The target is bacterial tRNA(adenine(34)) deaminase.

Target sequence: MQAAIAEARQGLAEGGIPIGSVLVRNGIILGRGHNRRVQDDDPVTHAEIDCLRRAGRIGSYRQTVLYSTLMPCYLCAGAVIQFGIGKVIAGESKTFGGARELLERHAVQVIDLANLECIALMEEFIHTHPQLWNEDIGED

Starting minibinder sequence: HNLSKAERKRLRDRLVPEALKRYKTVDEKLVKALKDPNASEKDIRSYRRTLLQIEQEIVEAEDI

The two are predicted to dock like this:
């Protein structure tokens, strides 16, 4: 989770939404990324998608664990399910509930850490940039 | 050594919540230390390491 938090903080320093992700297998980070909506003018490159893109073509997602600072949305949950990523460790779901039920319905193991740093990052961002956050989750 | 599917589920259902309780306790200590200008950098690093260890325990418990 700390590496995902570092990606979230890097994204914030770039002027973006502070959401970070890492993909891990056997203790090795295969890829890392953060939300790119602002940085790349890219509404679909969420932290999880950027992470998967930067991991590249790894052959199989078996035995991988996806860490995200925020519970994945439906877009990113679709990628998790499609590629057979079996475990998601979410930093928090207080600020956004995401697609937890969809993931679990497709036998993805989902753990919510309720990590206080992840919560604080998102709460502060939503307070200071509510319109940008609403745009990313499809709310005006 | 050959736990049934149901026995594995019961063990995970015990171990994961216990690990999450420990995670919350250490996470609260870390946040408090980060706000304290007199807090030890050694303690902050130790809390971060402990959180990482508990995350690994959770991942391993899910594989039972």
């Amino acid at each position: 989770m700390q590496a995902a938090i570092a990606e979230a903080r890097q994204g914030l320093a770039e002027g973006g939404i502070p959401i970070g992700s890492v993909l891990v297998r056997n203790g090795i980070i295969l890829g890392r990324g953060h939300n790119r909506r602002v940085q790349d003018d890219d509404p679909v490159t969420h932290a999880e998608i950027d992470c998967l893109r930067r991991a590249g073509r790894i052959g199989s997602y078996r035995q991988t664990v996806l860490y995200s600072t925020l519970m994945p949305c439906y877009l990113c949950a679709g990628a998790v399910i499609q590629f057979g990523i079996g475990k998601v460790i979410a930093g928090e779901s207080k600020t956004f509930g995401g697609a937890r039920e969809l993931l679990e319905r497709h036998a993805v193991q989902v753990i919510d850490l309720a990590n206080l740093e992840c919560i604080a990052l998102m709460e502060e961002f939503i307070h200071t940039h509510p319109q940008l956050w609403n745009e990313d989750i499809g709310e005006d | 050594h050959n736990l049934s599917k149901a026995e594995r589920k019961r063990l995970r259902d015990r171990l994961v919540p216990e690990a999450l309780k420990r995670y919350k306790t250490v996470d609260e200590k870390l946040v408090k230390a980060l706000k304290d200008p007199n807090a030890s950098e050694k303690d902050i690093r130790s809390y971060r390491r402990t959180l990482l260890q508990i995350e690994q325990e959770i991942v391993e418990a899910e594989d039972i």

All structures and binding outcomes here are computer predictions, not measurements.

Is binding to the target worse or better with L20W+R48H in the binder?

Prediction: Far worse. In the parent, L20 on helix 1 rests against target L113, and R48 on helix 2 hydrogen-bonds to target Q2. The candidate has no reliable bound arrangement, and the blame cannot be divided between the two replacements.

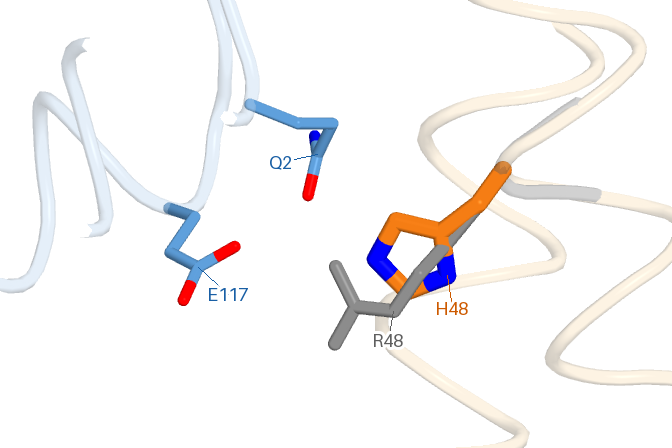
R48H overlaid on the parent's pose near target Q2 and E117, with the old side chain gray, the new one orange and target residues blue. Only one of the repeated predictions is pictured each time, with dashes for its possible hydrogen bonds; the text counts only contacts that most of the models share.

In which direction does R48S shift affinity for the target?

Prediction: Downward; affinity likely drops. The hydrogen bond to target Q2 disappears, and S48 finds no lasting partner. Serine is probably too short to span the gap that arginine crosses.

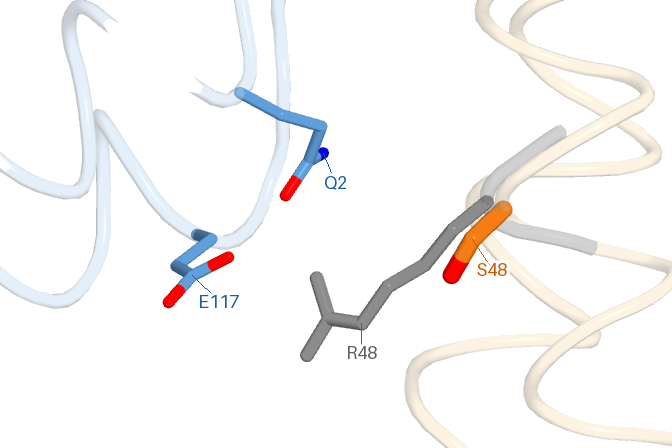
R48S beside target Q2 and E117.

What happens to binding when the binder carries V59W?

Prediction: Binding probably deteriorates. On helix 2, V59 sits against target V65 and I89. Tryptophan keeps these, reaches target K87, V88 and I111, and hydrogen-bonds to Y67. However, binder E62 loses its packing against target K87 and Q109 and its backbone hydrogen bond to Q109. The large ring may gain its contacts at a neighbor's expense.

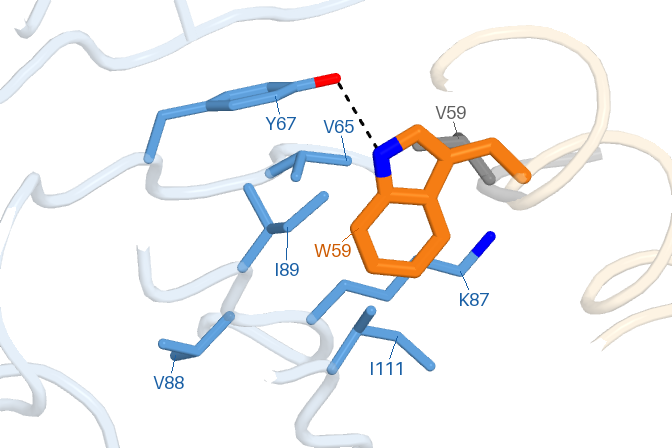
V59W among target V65, Y67, K87, V88, I89 and I111.

How does D27S alter the interaction between binder and target?

Prediction: It leaves the interaction essentially unaltered. Like aspartate, serine at this helix 1 position touches target L116 and hydrogen-bonds to its backbone, suggesting that the negative charge is dispensable. Elsewhere, binder V31 and L34 meet target E117, while binder E62 loses some contacts and R48 approaches the like-charged target R9.

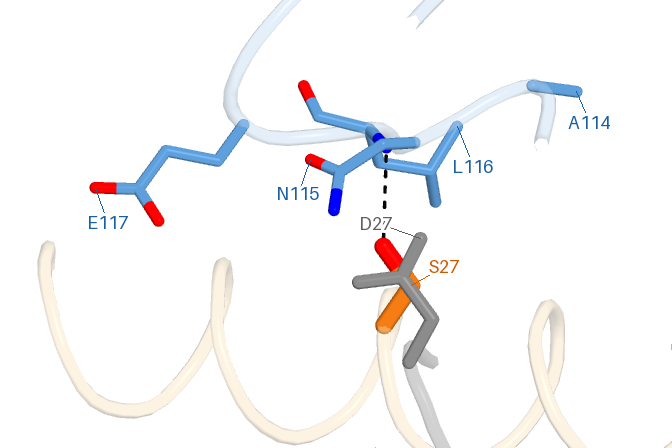
D27S with target A114, N115, L116 and E117.

Is binding worse or better with D27K?

Prediction: Far worse. The binder no longer settles convincingly on the target. Lysine is long and positive, and its side chain cannot accept a hydrogen bond, so it probably cannot stand in for aspartate against the backbone of target L116.

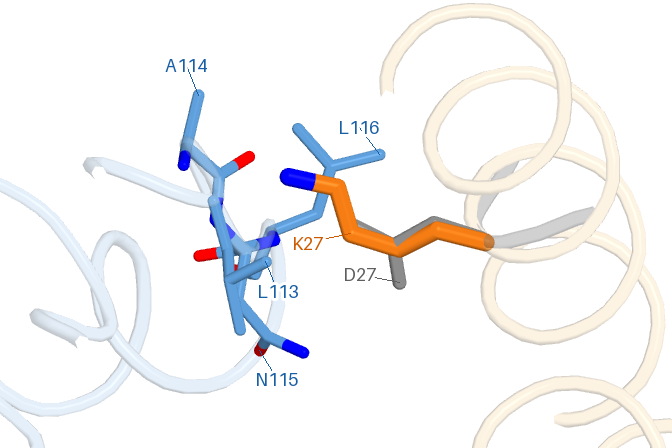
D27K overlaid on the parent's pose near target L113, A114, N115 and L116.

Which way does V31L move affinity?

Prediction: Neither way; affinity is likely unchanged. Valine and leucine at this helix 1 position both make hydrophobic contact with target L116. Binder D27 also comes against target N115, with no evident benefit.

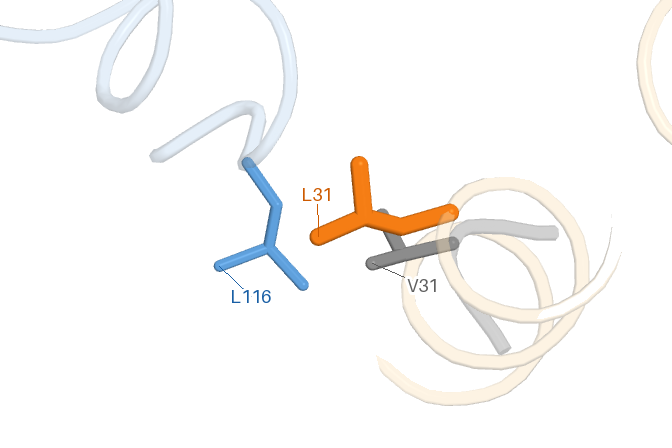
V31L beside target L116.

What becomes of binding when the binder carries D27N?

Prediction: Binding probably stays level. Asparagine preserves the packing and backbone hydrogen bond at target L116 and adds contact with N115, while binder L34 reaches target E117. As with serine, a compact, neutral hydrogen-bonding group appears sufficient.

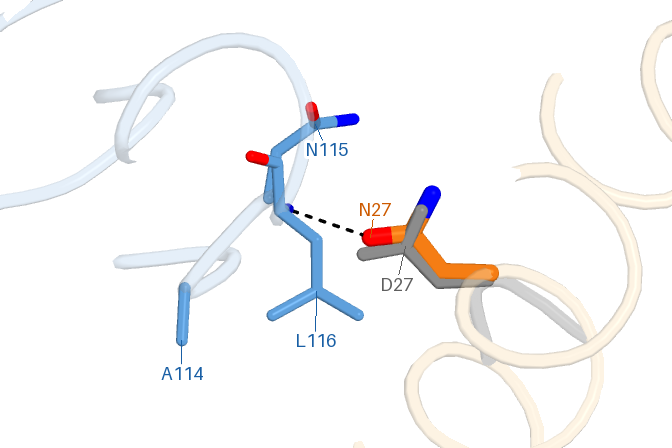
D27N with target A114, N115 and L116.

How does R10K affect the interaction with the target?

Prediction: The interaction stays about the same. Neither arginine nor lysine at this helix 1 position makes sustained contact with the target, and the positive charge is conserved.

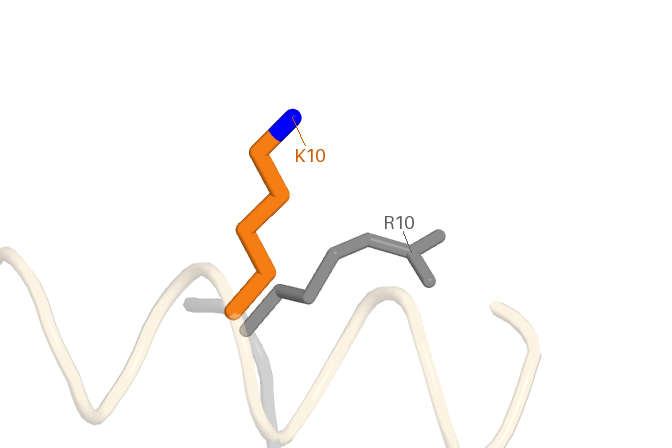
R10K, with no target residue near enough to be drawn.

Does D27P make binding worse or better?

Prediction: Far worse. No dependable complex emerges. Proline has no polar side chain to bond with the backbone of target L116, and it may also distort helix 1.

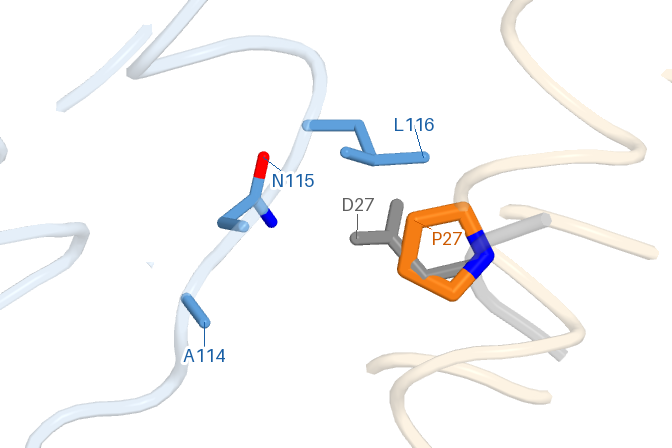
D27P with target A114, N115 and L116.

In which direction does D27W shift affinity?

Prediction: Downward; affinity likely drops sharply. Tryptophan lies against target Q2, I5, N115 and E117 but gives up L116, including the backbone hydrogen bond. Binder V31 also leaves target L116, binder E55 leaves target L113, and binder E62 loses a hydrogen bond to target Q109. The bulky ring seems to unsettle the whole interface.

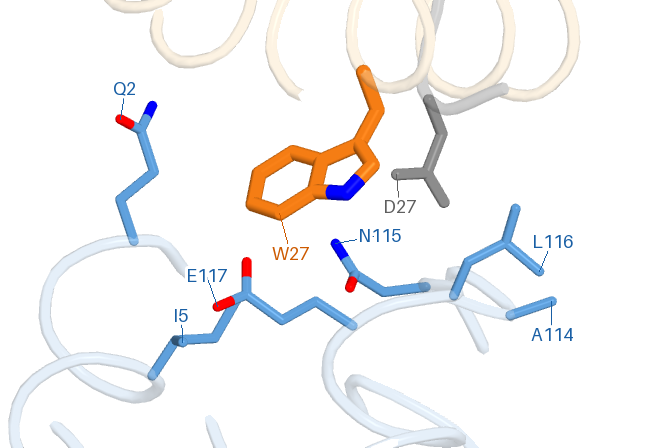
D27W among target Q2, I5, A114, N115, L116 and E117.

What happens to binding with R48L+E55R?

Prediction: Binding probably deteriorates severely. In the parent's helix 2, R48 hydrogen-bonds to target Q2, while E55 bonds to the backbone of target M1 and lies against M1 and L113. Neither new side chain offers the same polar chemistry, and the candidate cannot be placed with confidence. This pair alone does not reveal which replacement matters more.

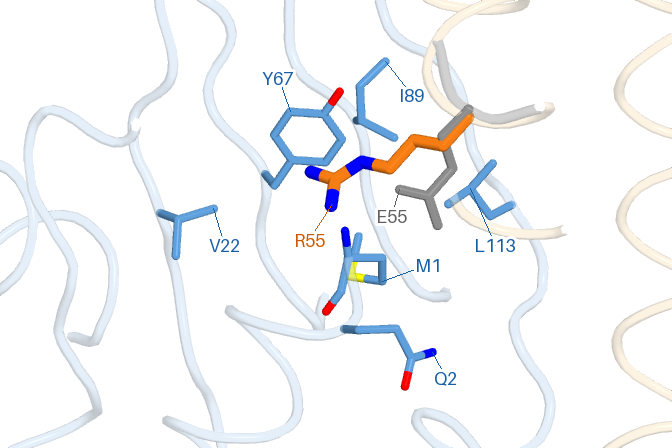
E55R overlaid on the parent's pose near target M1, Q2, V22, Y67, I89 and L113.

The parent is still the starting design. How does L52E alter its interaction with the target?

Prediction: The interaction is enhanced. L52 on helix 2 has no stable target contact, whereas glutamate settles against target Q2. A polar side chain plausibly suits that glutamine better, although binder E62 loses contact with target K87. L52E is carried forward into the parent.

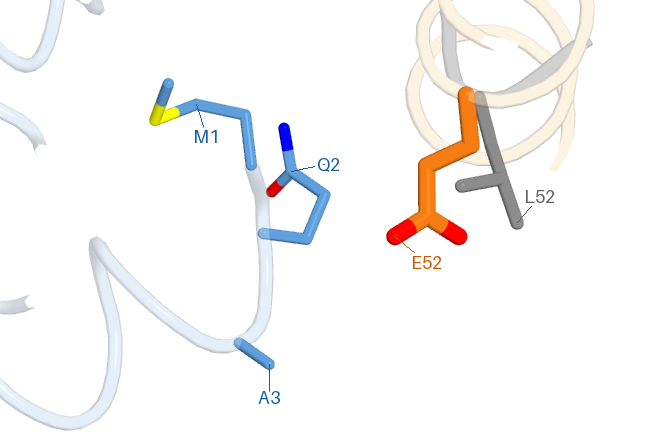
L52E beside target M1, Q2 and A3.

Is binding worse or better when E28F is added?

Prediction: Neither; it is about unchanged. Glutamate at this helix 1 position only grazes target L116, and phenylalanine does the same. The added hydrophobic surface apparently goes unused, and the parent keeps E28.

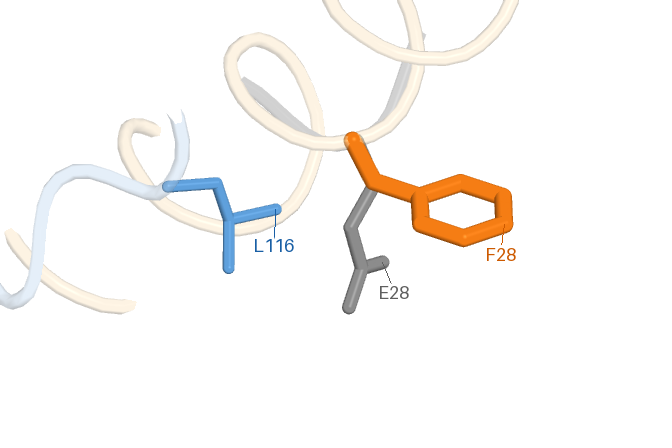
E28F near target L116.

Which way does Y23S shift affinity?

Prediction: Downward; affinity likely falls. From helix 1, Y23 leans on target L113 and hydrogen-bonds to N115. Serine does neither, presumably because it has a hydroxyl but lacks the ring's reach and surface. Binder D27 picks up contact with target N115, while binder R48 comes close to the similarly positive target R9.

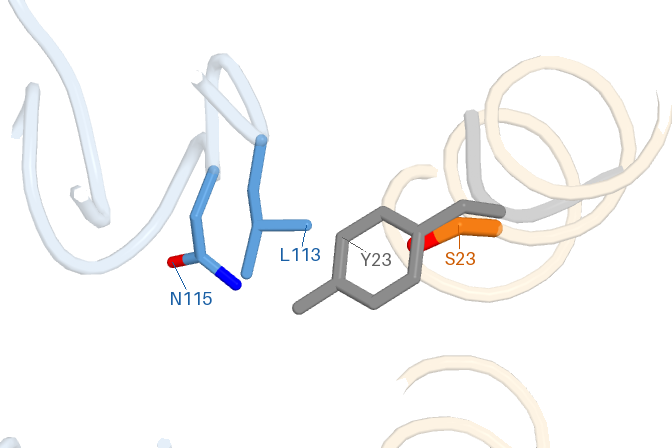
Y23S with target L113 and N115.

What happens to binding when the parent takes E55R alone?

Prediction: Binding probably deteriorates severely. Even with binder R48 intact, no credible bound arrangement remains. Glutamate can accept a hydrogen bond from the backbone of target M1 while fitting against M1 and L113, a role that the longer, positive arginine probably cannot fill.

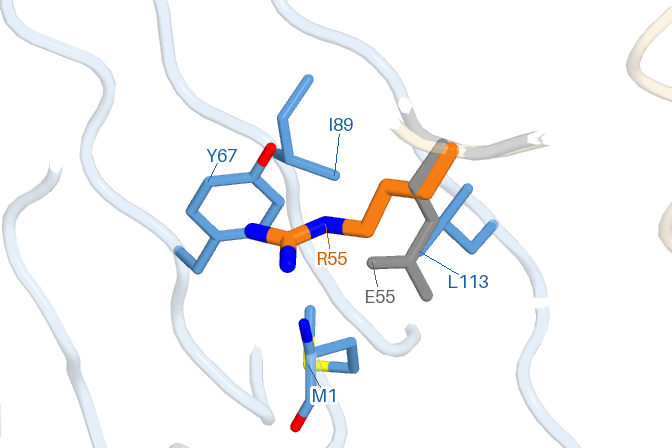
E55R overlaid on the parent's pose near target M1, Y67, I89 and L113.

How does T25I+V31M change the interaction?

Prediction: The interaction is enhanced. Both positions lie on helix 1. Methionine keeps valine's contact with target L116 and extends to E117, while binder D27 gains contact with target N115 and binder E28 with target L116. Position 25 has no persistent target contact before or after. The long, flexible methionine offers a plausible explanation, but neither replacement is tested alone, so the credit stays with the pair. Both join L52E in the parent.

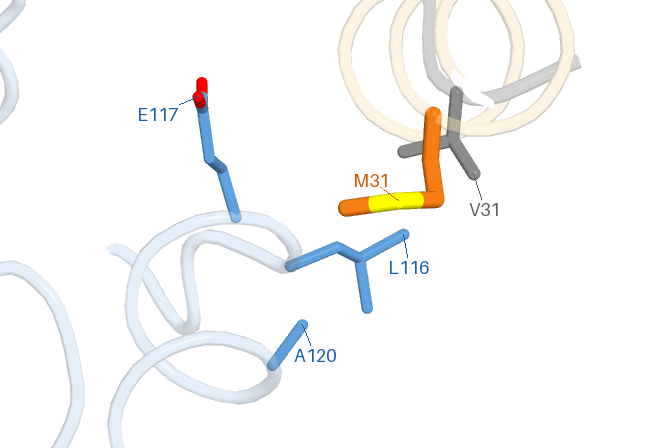
V31M beside target L116, E117 and A120.

Is binding worse or better with L30I?

Prediction: Worse. L30 on helix 1 just brushes target E117, and isoleucine loses even that. Binder E52 gains a hydrogen bond to the backbone of target Q2, but binder V59 and E62 lose their packing against target V65 and Q109, respectively. Branching nearer the backbone may shift how the helices sit. The parent keeps L30.

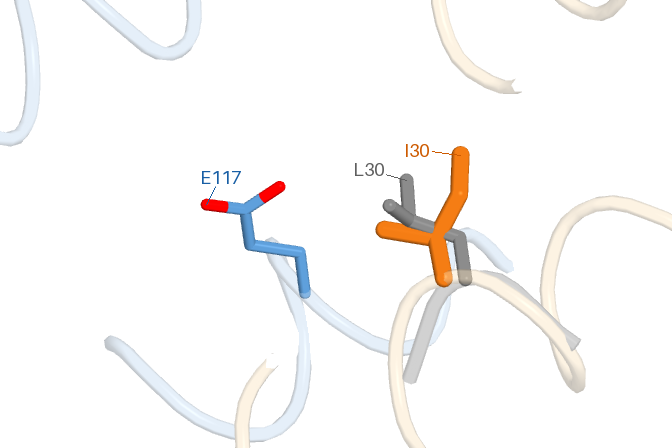
L30I near target E117.

In which direction does V16I shift affinity?

Prediction: Upward; affinity likely rises. Both side chains at this helix 1 position only skim target I111, and binder E62 loses a hydrogen bond to target Q109, so the contacts do not explain the gain. V16I is carried forward.

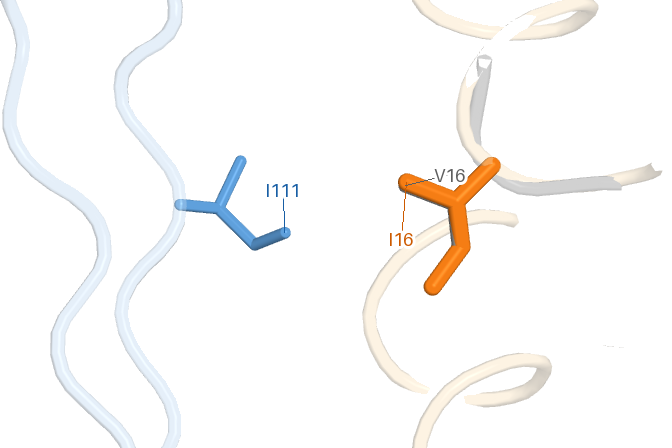
V16I near target I111.

The best design overall carries V16I+T25I+V31M+L52E. It is predicted to bind far better than the starting design, with a confidently modelled interface.

Final sequence: HNLSKAERKRLRDRLIPEALKRYKIVDEKLMKALKDPNASEKDIRSYRRTLEQIEQEIVEAEDI

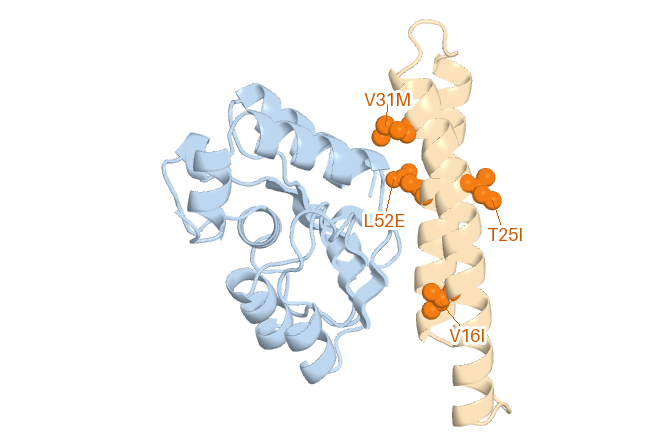
The whole final complex, with the target pale blue, the binder pale orange and the side chains that differ from the start as orange spheres.

What, then, does this target want from a binder? Along helix 1, the predictions favor side chains that cover the target's stretch from L113 to E117. Binder L20 and Y23 supply hydrophobic and aromatic surface for target L113, with the tyrosine also bonding to N115. Binder position 27 suits a compact polar residue (aspartate, asparagine or serine) that can bond to the backbone of target L116. Binder position 31 suits a hydrophobic one, with methionine favored when paired with I25. At the margin, the binder does better with isoleucine at 16 and leucine at 30.

Along helix 2, the predictions favor long polar side chains facing the start of the target chain: E55 for target M1, and E52 and R48 for target Q2. In the final design, R48 also forms a salt bridge with target E117. Farther on, binder I58 and V59 cover the hydrophobic patch of target I111, V65 and I89, while binder E62 meets target K87, Q109 and I111, and binder D63 pairs with the charge of K87. Of these last binder positions, only 59 is tested by a replacement.

The predictions argue against lysine, proline or tryptophan at binder position 27, arginine at 55, tryptophan at 59, shortening Y23 or R48 to serine, and the pair L20W+R48H. They favor new contacts that preserve the hydrogen bonds to the target's backbone at M1 and L116.